The target is a DUF1659 domain-containing protein from Bacillaceae. Its modelled binding site spans one face of a helix, a strand and the adjoining loops.

Target sequence: MAQEMLTESRLRLIFEAGIDGKGEPIFKTKTFNNITKSATADQLYQAAQAIAALSADLLSGVERSDSSQIIG

Starting minibinder, 73 residues: SSNYEVEVEGQKFTLAQVREMRRLVALAISLLNPVPEGEEAKAAKGPDEVDPRAELAKLRRLRRIFKEAAEAQ

Predicted structure:
Amino acid sequence: MAQEMLTESRLRLIFEAGIDGKGEPIFKTKTFNNITKSATADQLYQAAQAIAALSADLLSGVERSDSSQIIG
Amino acid sequence: SSNYEVEVEGQKFTLAQVREMRRLVALAISLLNPVPEGEEAKAAKGPDEVDPRAELAKLRRLRRIFKEAAEAQ
């Protein structure tokens, strides 16, 4: 029987960082590897707010990416 | 003590906001992990990947600034 084992969690913050020469928003991302695997969505959102709090750029999105190994 | 406003990095915060920021920054620190000792300690590999040591250093400075602001009441 196969099992799933979580091996890494990543947090990705998406910022709106101004307007380009054509009037479209510029997006920048910050990716944090190897975050605590037990972190909840609430904790991640609150941590993202702390990281973004003094940023000149607007926090536009928060994403979590998990990688798992499938073992039999 | 009064309704004290504290300036951090050019922004003003009430005491309640300072306490909230201390909590949020401490949480962020608890969730970020540097590469363990004995493994490759590498800089961020992609253009958008954050060096966790640099980010932790920023967060620890902020935590200290907010802690000192709260205690200066």

All structures and outcomes here are computed predictions, with no experimental confirmation. Residues belong to the binder unless assigned to the target, and each trial is compared with the parent sequence, the best design up to that point.

## Trial 1: D48M

Does D48M make the binder stick better to the target? No, predicted binding is worse. Loop residue Asp48 hydrogen-bonds to target Thr29 and Thr31 and pairs its backbone with the latter. Methionine makes only a backbone hydrogen bond to target Thr29, and Val50 also loses its backbone pairing. Despite new contacts elsewhere, the short polar side chain seems better at holding this loop against the target strand.

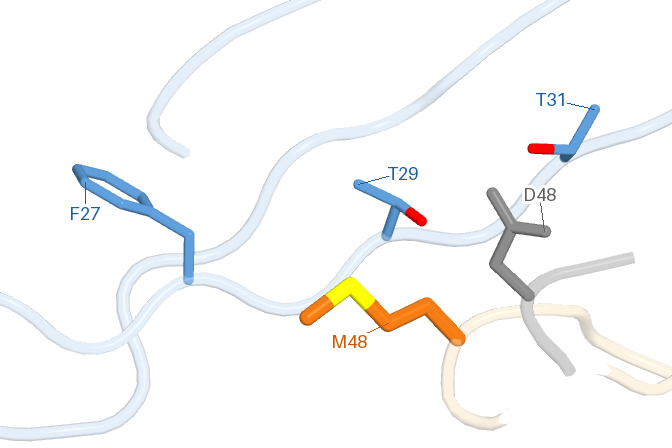
D48M beside target Phe27, Thr29 and Thr31, with the old side chain gray, the new one orange and target residues blue. Here and below, any dashes link polar atoms that lie close in one sampled model; the text goes by what most predictions agree on, which may be fewer bonds.

## Trial 2: L27H+D48L

Could L27H+D48L cost the binder some of its grip? Yes, the predicted grip loosens greatly. Leu27, in the first helix, rests against target Gln43 and Gln46, while Asp48 bonds to the target strand. The variant cannot be placed reliably, so its contacts are unknown. Losing aspartate's hydrogen bonds may contribute, but the two mutations cannot be separated.

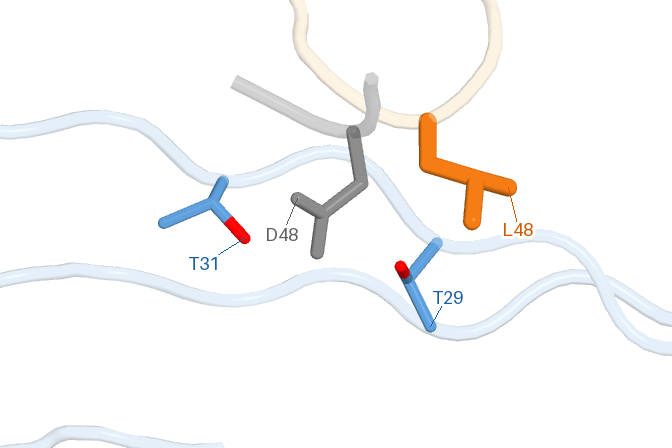
D48L near target Thr29 and Thr31, with the variant laid onto the parent's pose.

## Trial 3: R23A

How does R23A compare with the parent sequence? It is predicted to underperform. Arg23, in the first helix, hydrogen-bonds to target Gln46, whereas alanine makes no lasting contact. That loss plausibly explains the decline, even though Glu55 gains a salt bridge to target Lys30.

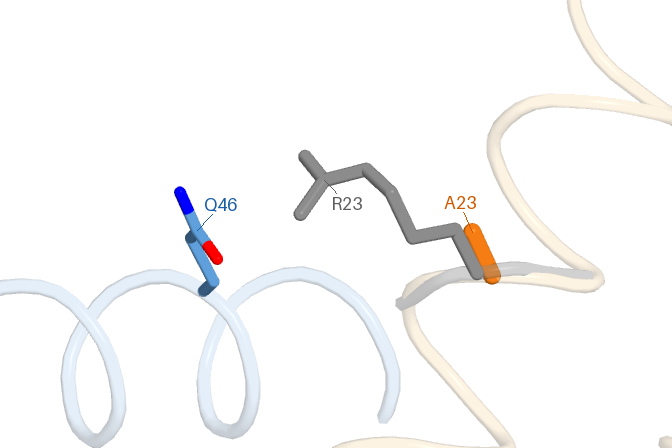
R23A beside target Gln46.

## Trial 4: L27F

What is the verdict on L27F? It is predicted to be detrimental. Phenylalanine meets target Gln43 and Gln46 as leucine does, but Leu31, one turn along the helix, loses contact with target Ala39. The larger ring may keep the helix from seating closely.

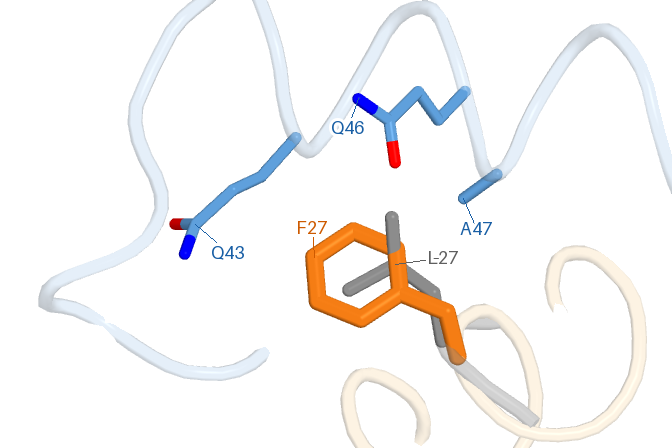
L27F beside target Gln43, Gln46 and Ala47.

## Trial 5: V8D

If V8D were the only change, would binding remain the same? No, it is expected to decrease. Val8, in the first strand, only grazes target Leu54. Aspartate makes no stable contact, and Glu9, Gln11 and Phe13 all lose that leucine, although Leu59 now packs against it. A charge is probably unwelcome beside this hydrophobic patch.

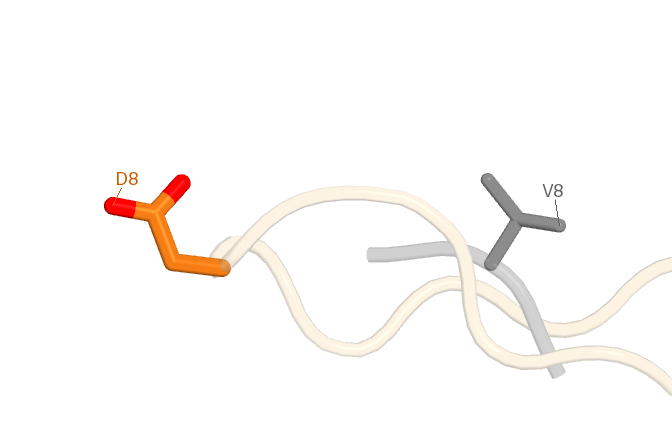
V8D with the old binder laid onto the new pose and no target residue close enough to draw.

## Trial 6: L27V

Does L27V help the binder hold the target? Yes, predicted binding improves, and L27V enters the parent sequence. Valine keeps the contacts with target Gln43 and Gln46, and Leu24 now reaches target Gln49. A compact side chain may let the helices fit together better, outweighing the loss of Arg23's hydrogen bond and of Phe13's contact with target Leu54.

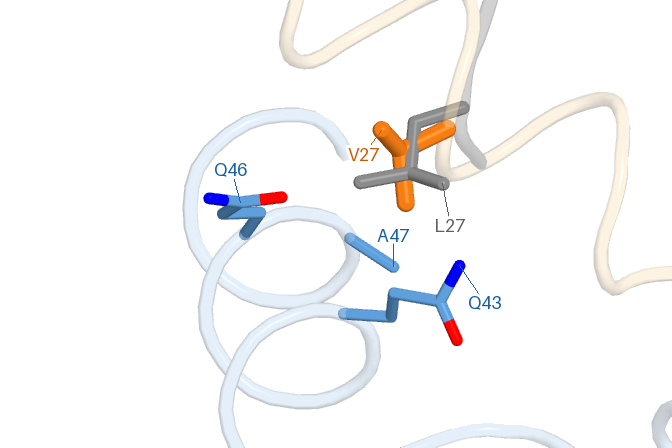
L27V beside target Gln43, Gln46 and Ala47.

## Trial 7: L31P

Could L31P weaken the binder's grip? Yes, the modelled grip is far weaker. Leu31, at the end of the first helix, shares a backbone hydrogen bond with target Thr36 and nestles against target Ala39, Gln43 and Leu44. No dependable arrangement emerges for the variant. Proline lacks a backbone amide hydrogen and distorts helices, so it could disturb both bonding and packing.

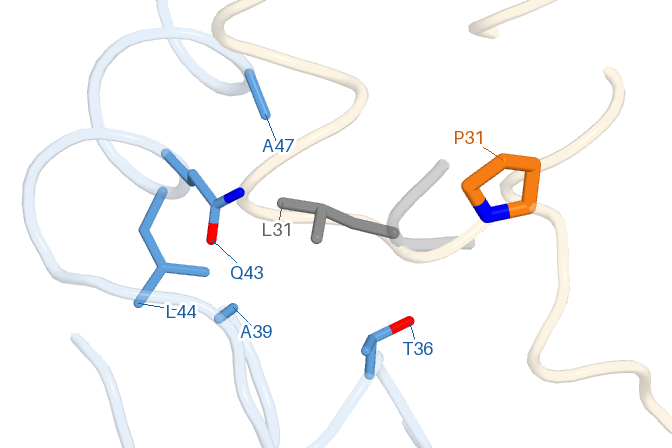
L31P laid onto the parent's pose, near target Thr36, Ala39, Gln43, Leu44 and Ala47.

## Trial 8: V27W

How does V27W fare against the parent sequence? It falls far short in the prediction. Valine fits against target Gln43 and Gln46, but with tryptophan the binder's position becomes uncertain. Size is the likely reason: valine beats leucine here, phenylalanine does worse than leucine, and tryptophan is larger still.

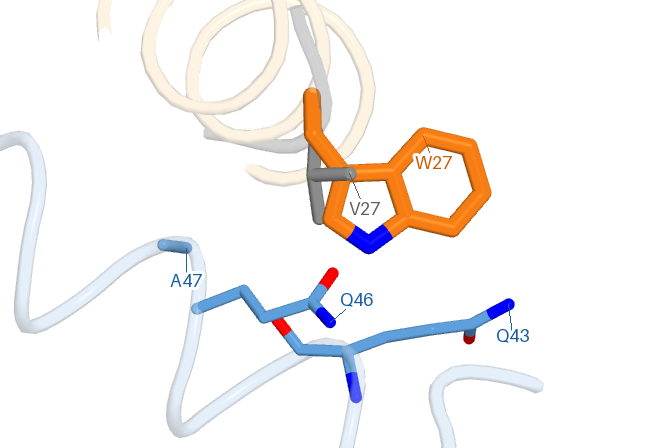
V27W beside target Gln43, Gln46 and Ala47.

## Trial 9: L31K+D48T

What is the verdict on L31K+D48T? The computed effect is severely detrimental. In the parent, Leu31 contacts the target helix and preceding loop, and Asp48 holds the target strand. The variant has no trustworthy placement. Lysine would bring charge to a largely nonpolar spot and threonine could alter the strand's hydrogen bonds, but neither is tested alone.

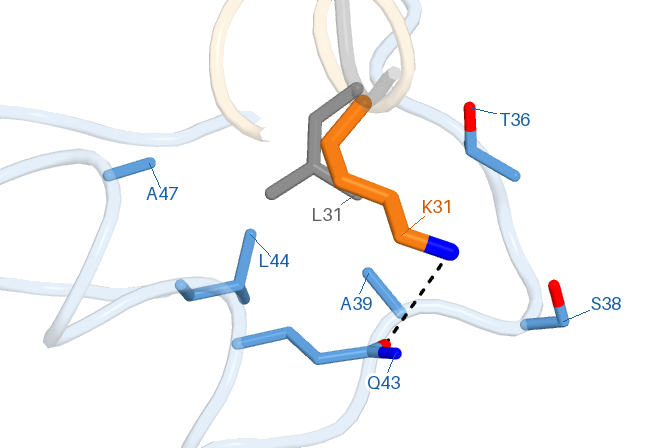
L31K beside target Thr36, Ser38, Ala39, Gln43, Leu44 and Ala47.

## Trial 10: L31F

With L31F as the only difference, would binding stay the same? No, predicted binding drops sharply. Phenylalanine keeps the backbone bond to target Thr36 and the contacts with target Ala39 and Gln43, but misses target Leu44. Leu24 and Val27 also lose some packing. The site appears to need leucine's shape as well as its hydrophobicity.

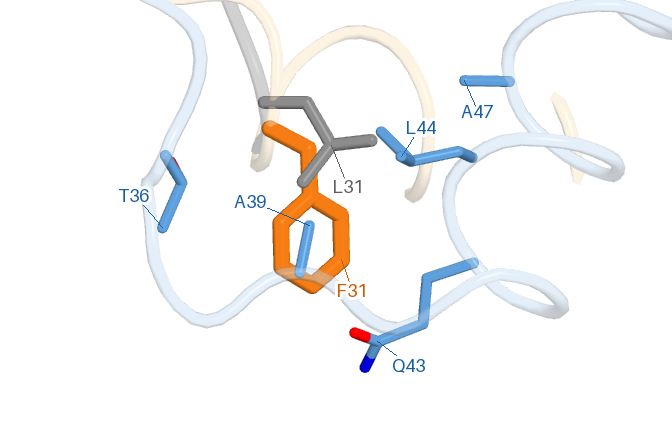
L31F beside target Thr36, Ala39, Gln43, Leu44 and Ala47.

## Trial 11: N33D

Does N33D make the binder stick better? No, modelled binding worsens. Loop residue Asn33 hydrogen-bonds to target Thr36 and the backbone of target Asn34, while aspartate holds neither. Their shapes are similar, but the carboxylate cannot donate a hydrogen bond, which suggests that asparagine's amide matters.

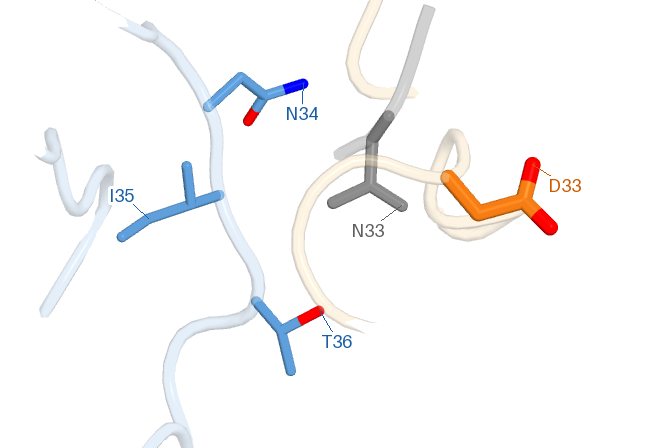
N33D beside target Asn34, Ile35 and Thr36.

## Trial 12: L59R

Could L59R cost the binder some grip? Yes, a large loss is predicted. Leu59, in the second helix, only brushes target Ile51 and Leu54, yet arginine here leaves the complex without a reliable structure. A long, charged side chain probably fits poorly beside these hydrophobic residues, and it might also disturb the binder's own fold.

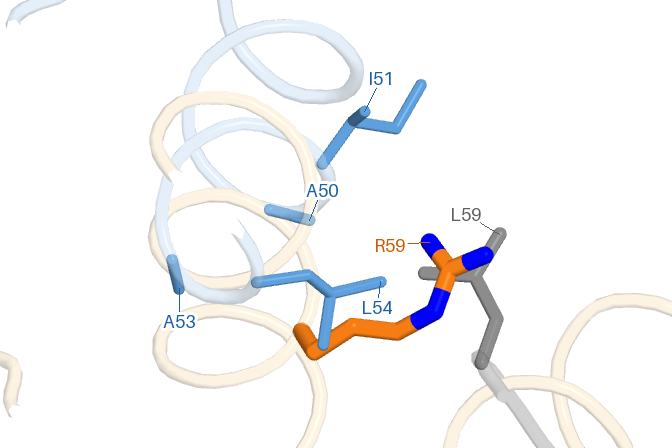
L59R laid onto the parent's pose, near target Ala50, Ile51, Ala53 and Leu54.

## Trial 13: A28L+L59I

How does A28L+L59I compare with the parent sequence? It is predicted to roughly match it and is not carried forward. In the first helix, Leu28 keeps alanine's contact with target Ala47 and adds target Ile51, while Ile59 has no consistent contact. Elsewhere, Phe13 and Met21 gain target Leu54, but Leu62 loses it, and Gln11 and Asn33 give up hydrogen bonds. The gains and losses may cancel.

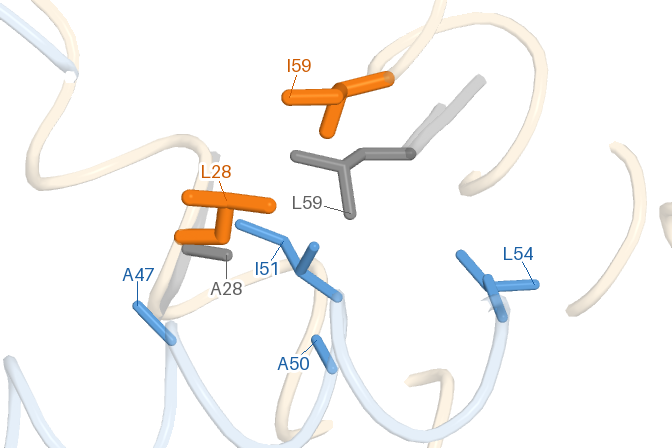
A28L+L59I beside target Ala47, Ala50, Ile51 and Leu54.

## Trial 14: E5V+V35P

What is the verdict on E5V+V35P? It is predicted to be beneficial, and both mutations join the parent sequence. Neither position 5, in the first strand, nor position 35, in a loop, steadily touches the target before or after. Val8 settles against target Leu54 and Gln11 loses a hydrogen bond, so the contacts offer no clear explanation. Valine suits strands and proline stiffens loops, so either might steady the binder.

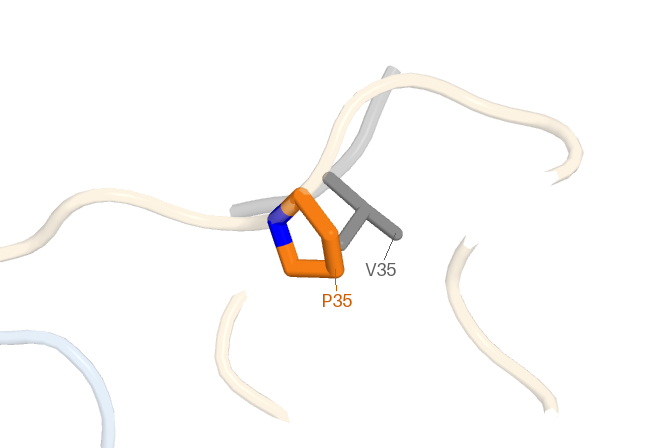
V35P, with no target residue close enough to draw.

## Trial 15: L62A

If L62A were the only difference, would binding remain the same? No, it is expected to increase, and L62A is kept. Alanine, in the second helix, still touches target Leu54. Glu9, Gln11 and Phe13 gain contacts with target Leu54, Ser55 and Ala53, respectively, although Leu31 loses target Gln43. The smaller side chain may let the binder's strands close around the end of the target helix.

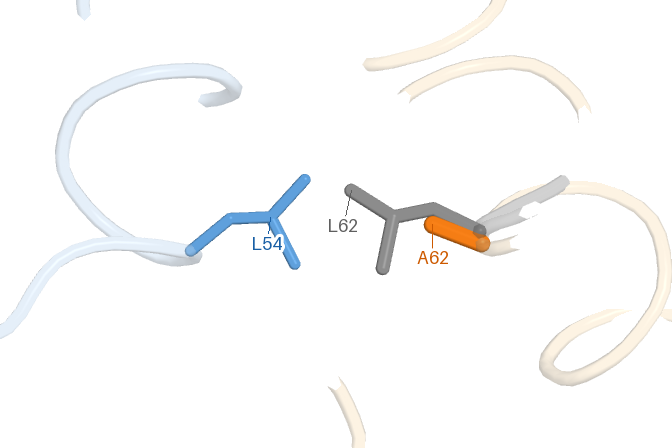
L62A beside target Leu54.

## Trial 16: R23S+F66A

Could R23S+F66A loosen the binder's grip? Yes, the computed grip is much looser. Arg23 now only skims target Gln46, while Phe66, in the second helix, leans on target Leu54. Neither replacement maintains a contact, and Met21 loses target Ala50. Removing the aromatic ring may open the hydrophobic cluster, but R23A is also unfavorable in an earlier parent, so either mutation could contribute.

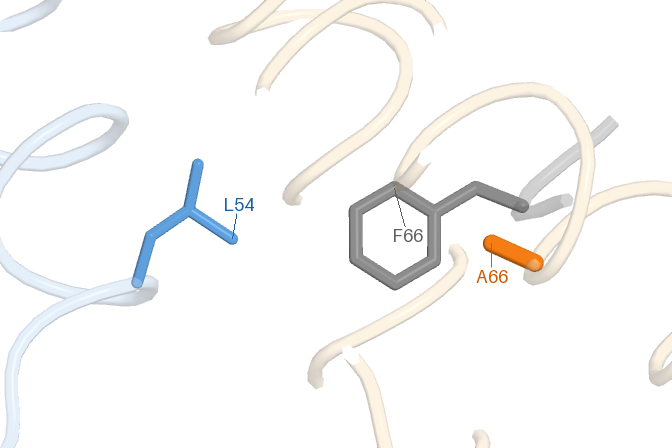
F66A beside target Leu54.

## What the target wants

The best design overall carries E5V+L27V+V35P+L62A. It is predicted to bind far better than the start, with a confidently modelled interface.

Its sequence: SSNYVVEVEGQKFTLAQVREMRRLVAVAISLLNPPPEGEEAKAAKGPDEVDPRAELAKLRRARRIFKEAAEAQ

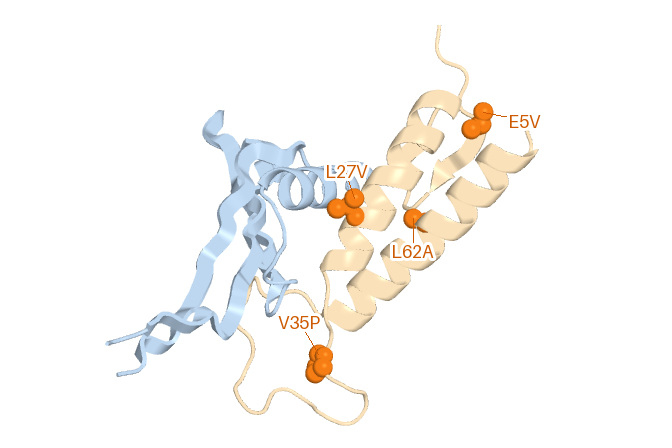
The whole final complex, with the target pale blue, the binder pale orange and side chains that differ from the start as orange spheres.

The predictions favor a largely hydrophobic cluster around target Leu54, including Val8, Phe13, Met21, Phe66 and a small alanine at position 62. Along the target helix, they favor nonpolar packing from Leu24 and Ala28, a compact valine at 27 and leucine at 31, whose backbone also bonds to target Thr36. Toward the target loop and strand, they favor hydrogen bonds from the Asn33 amide and from Asp48, supported by Val50's backbone pairing and Leu32's packing against target Phe32.

They disfavor aromatic bulk at binder positions 27 and 31, proline at 31, aspartate at 8 or 33, arginine at 59 and methionine at 48, as well as trimming Arg23, alone or together with Phe66. Close fit appears to count for more than side-chain size.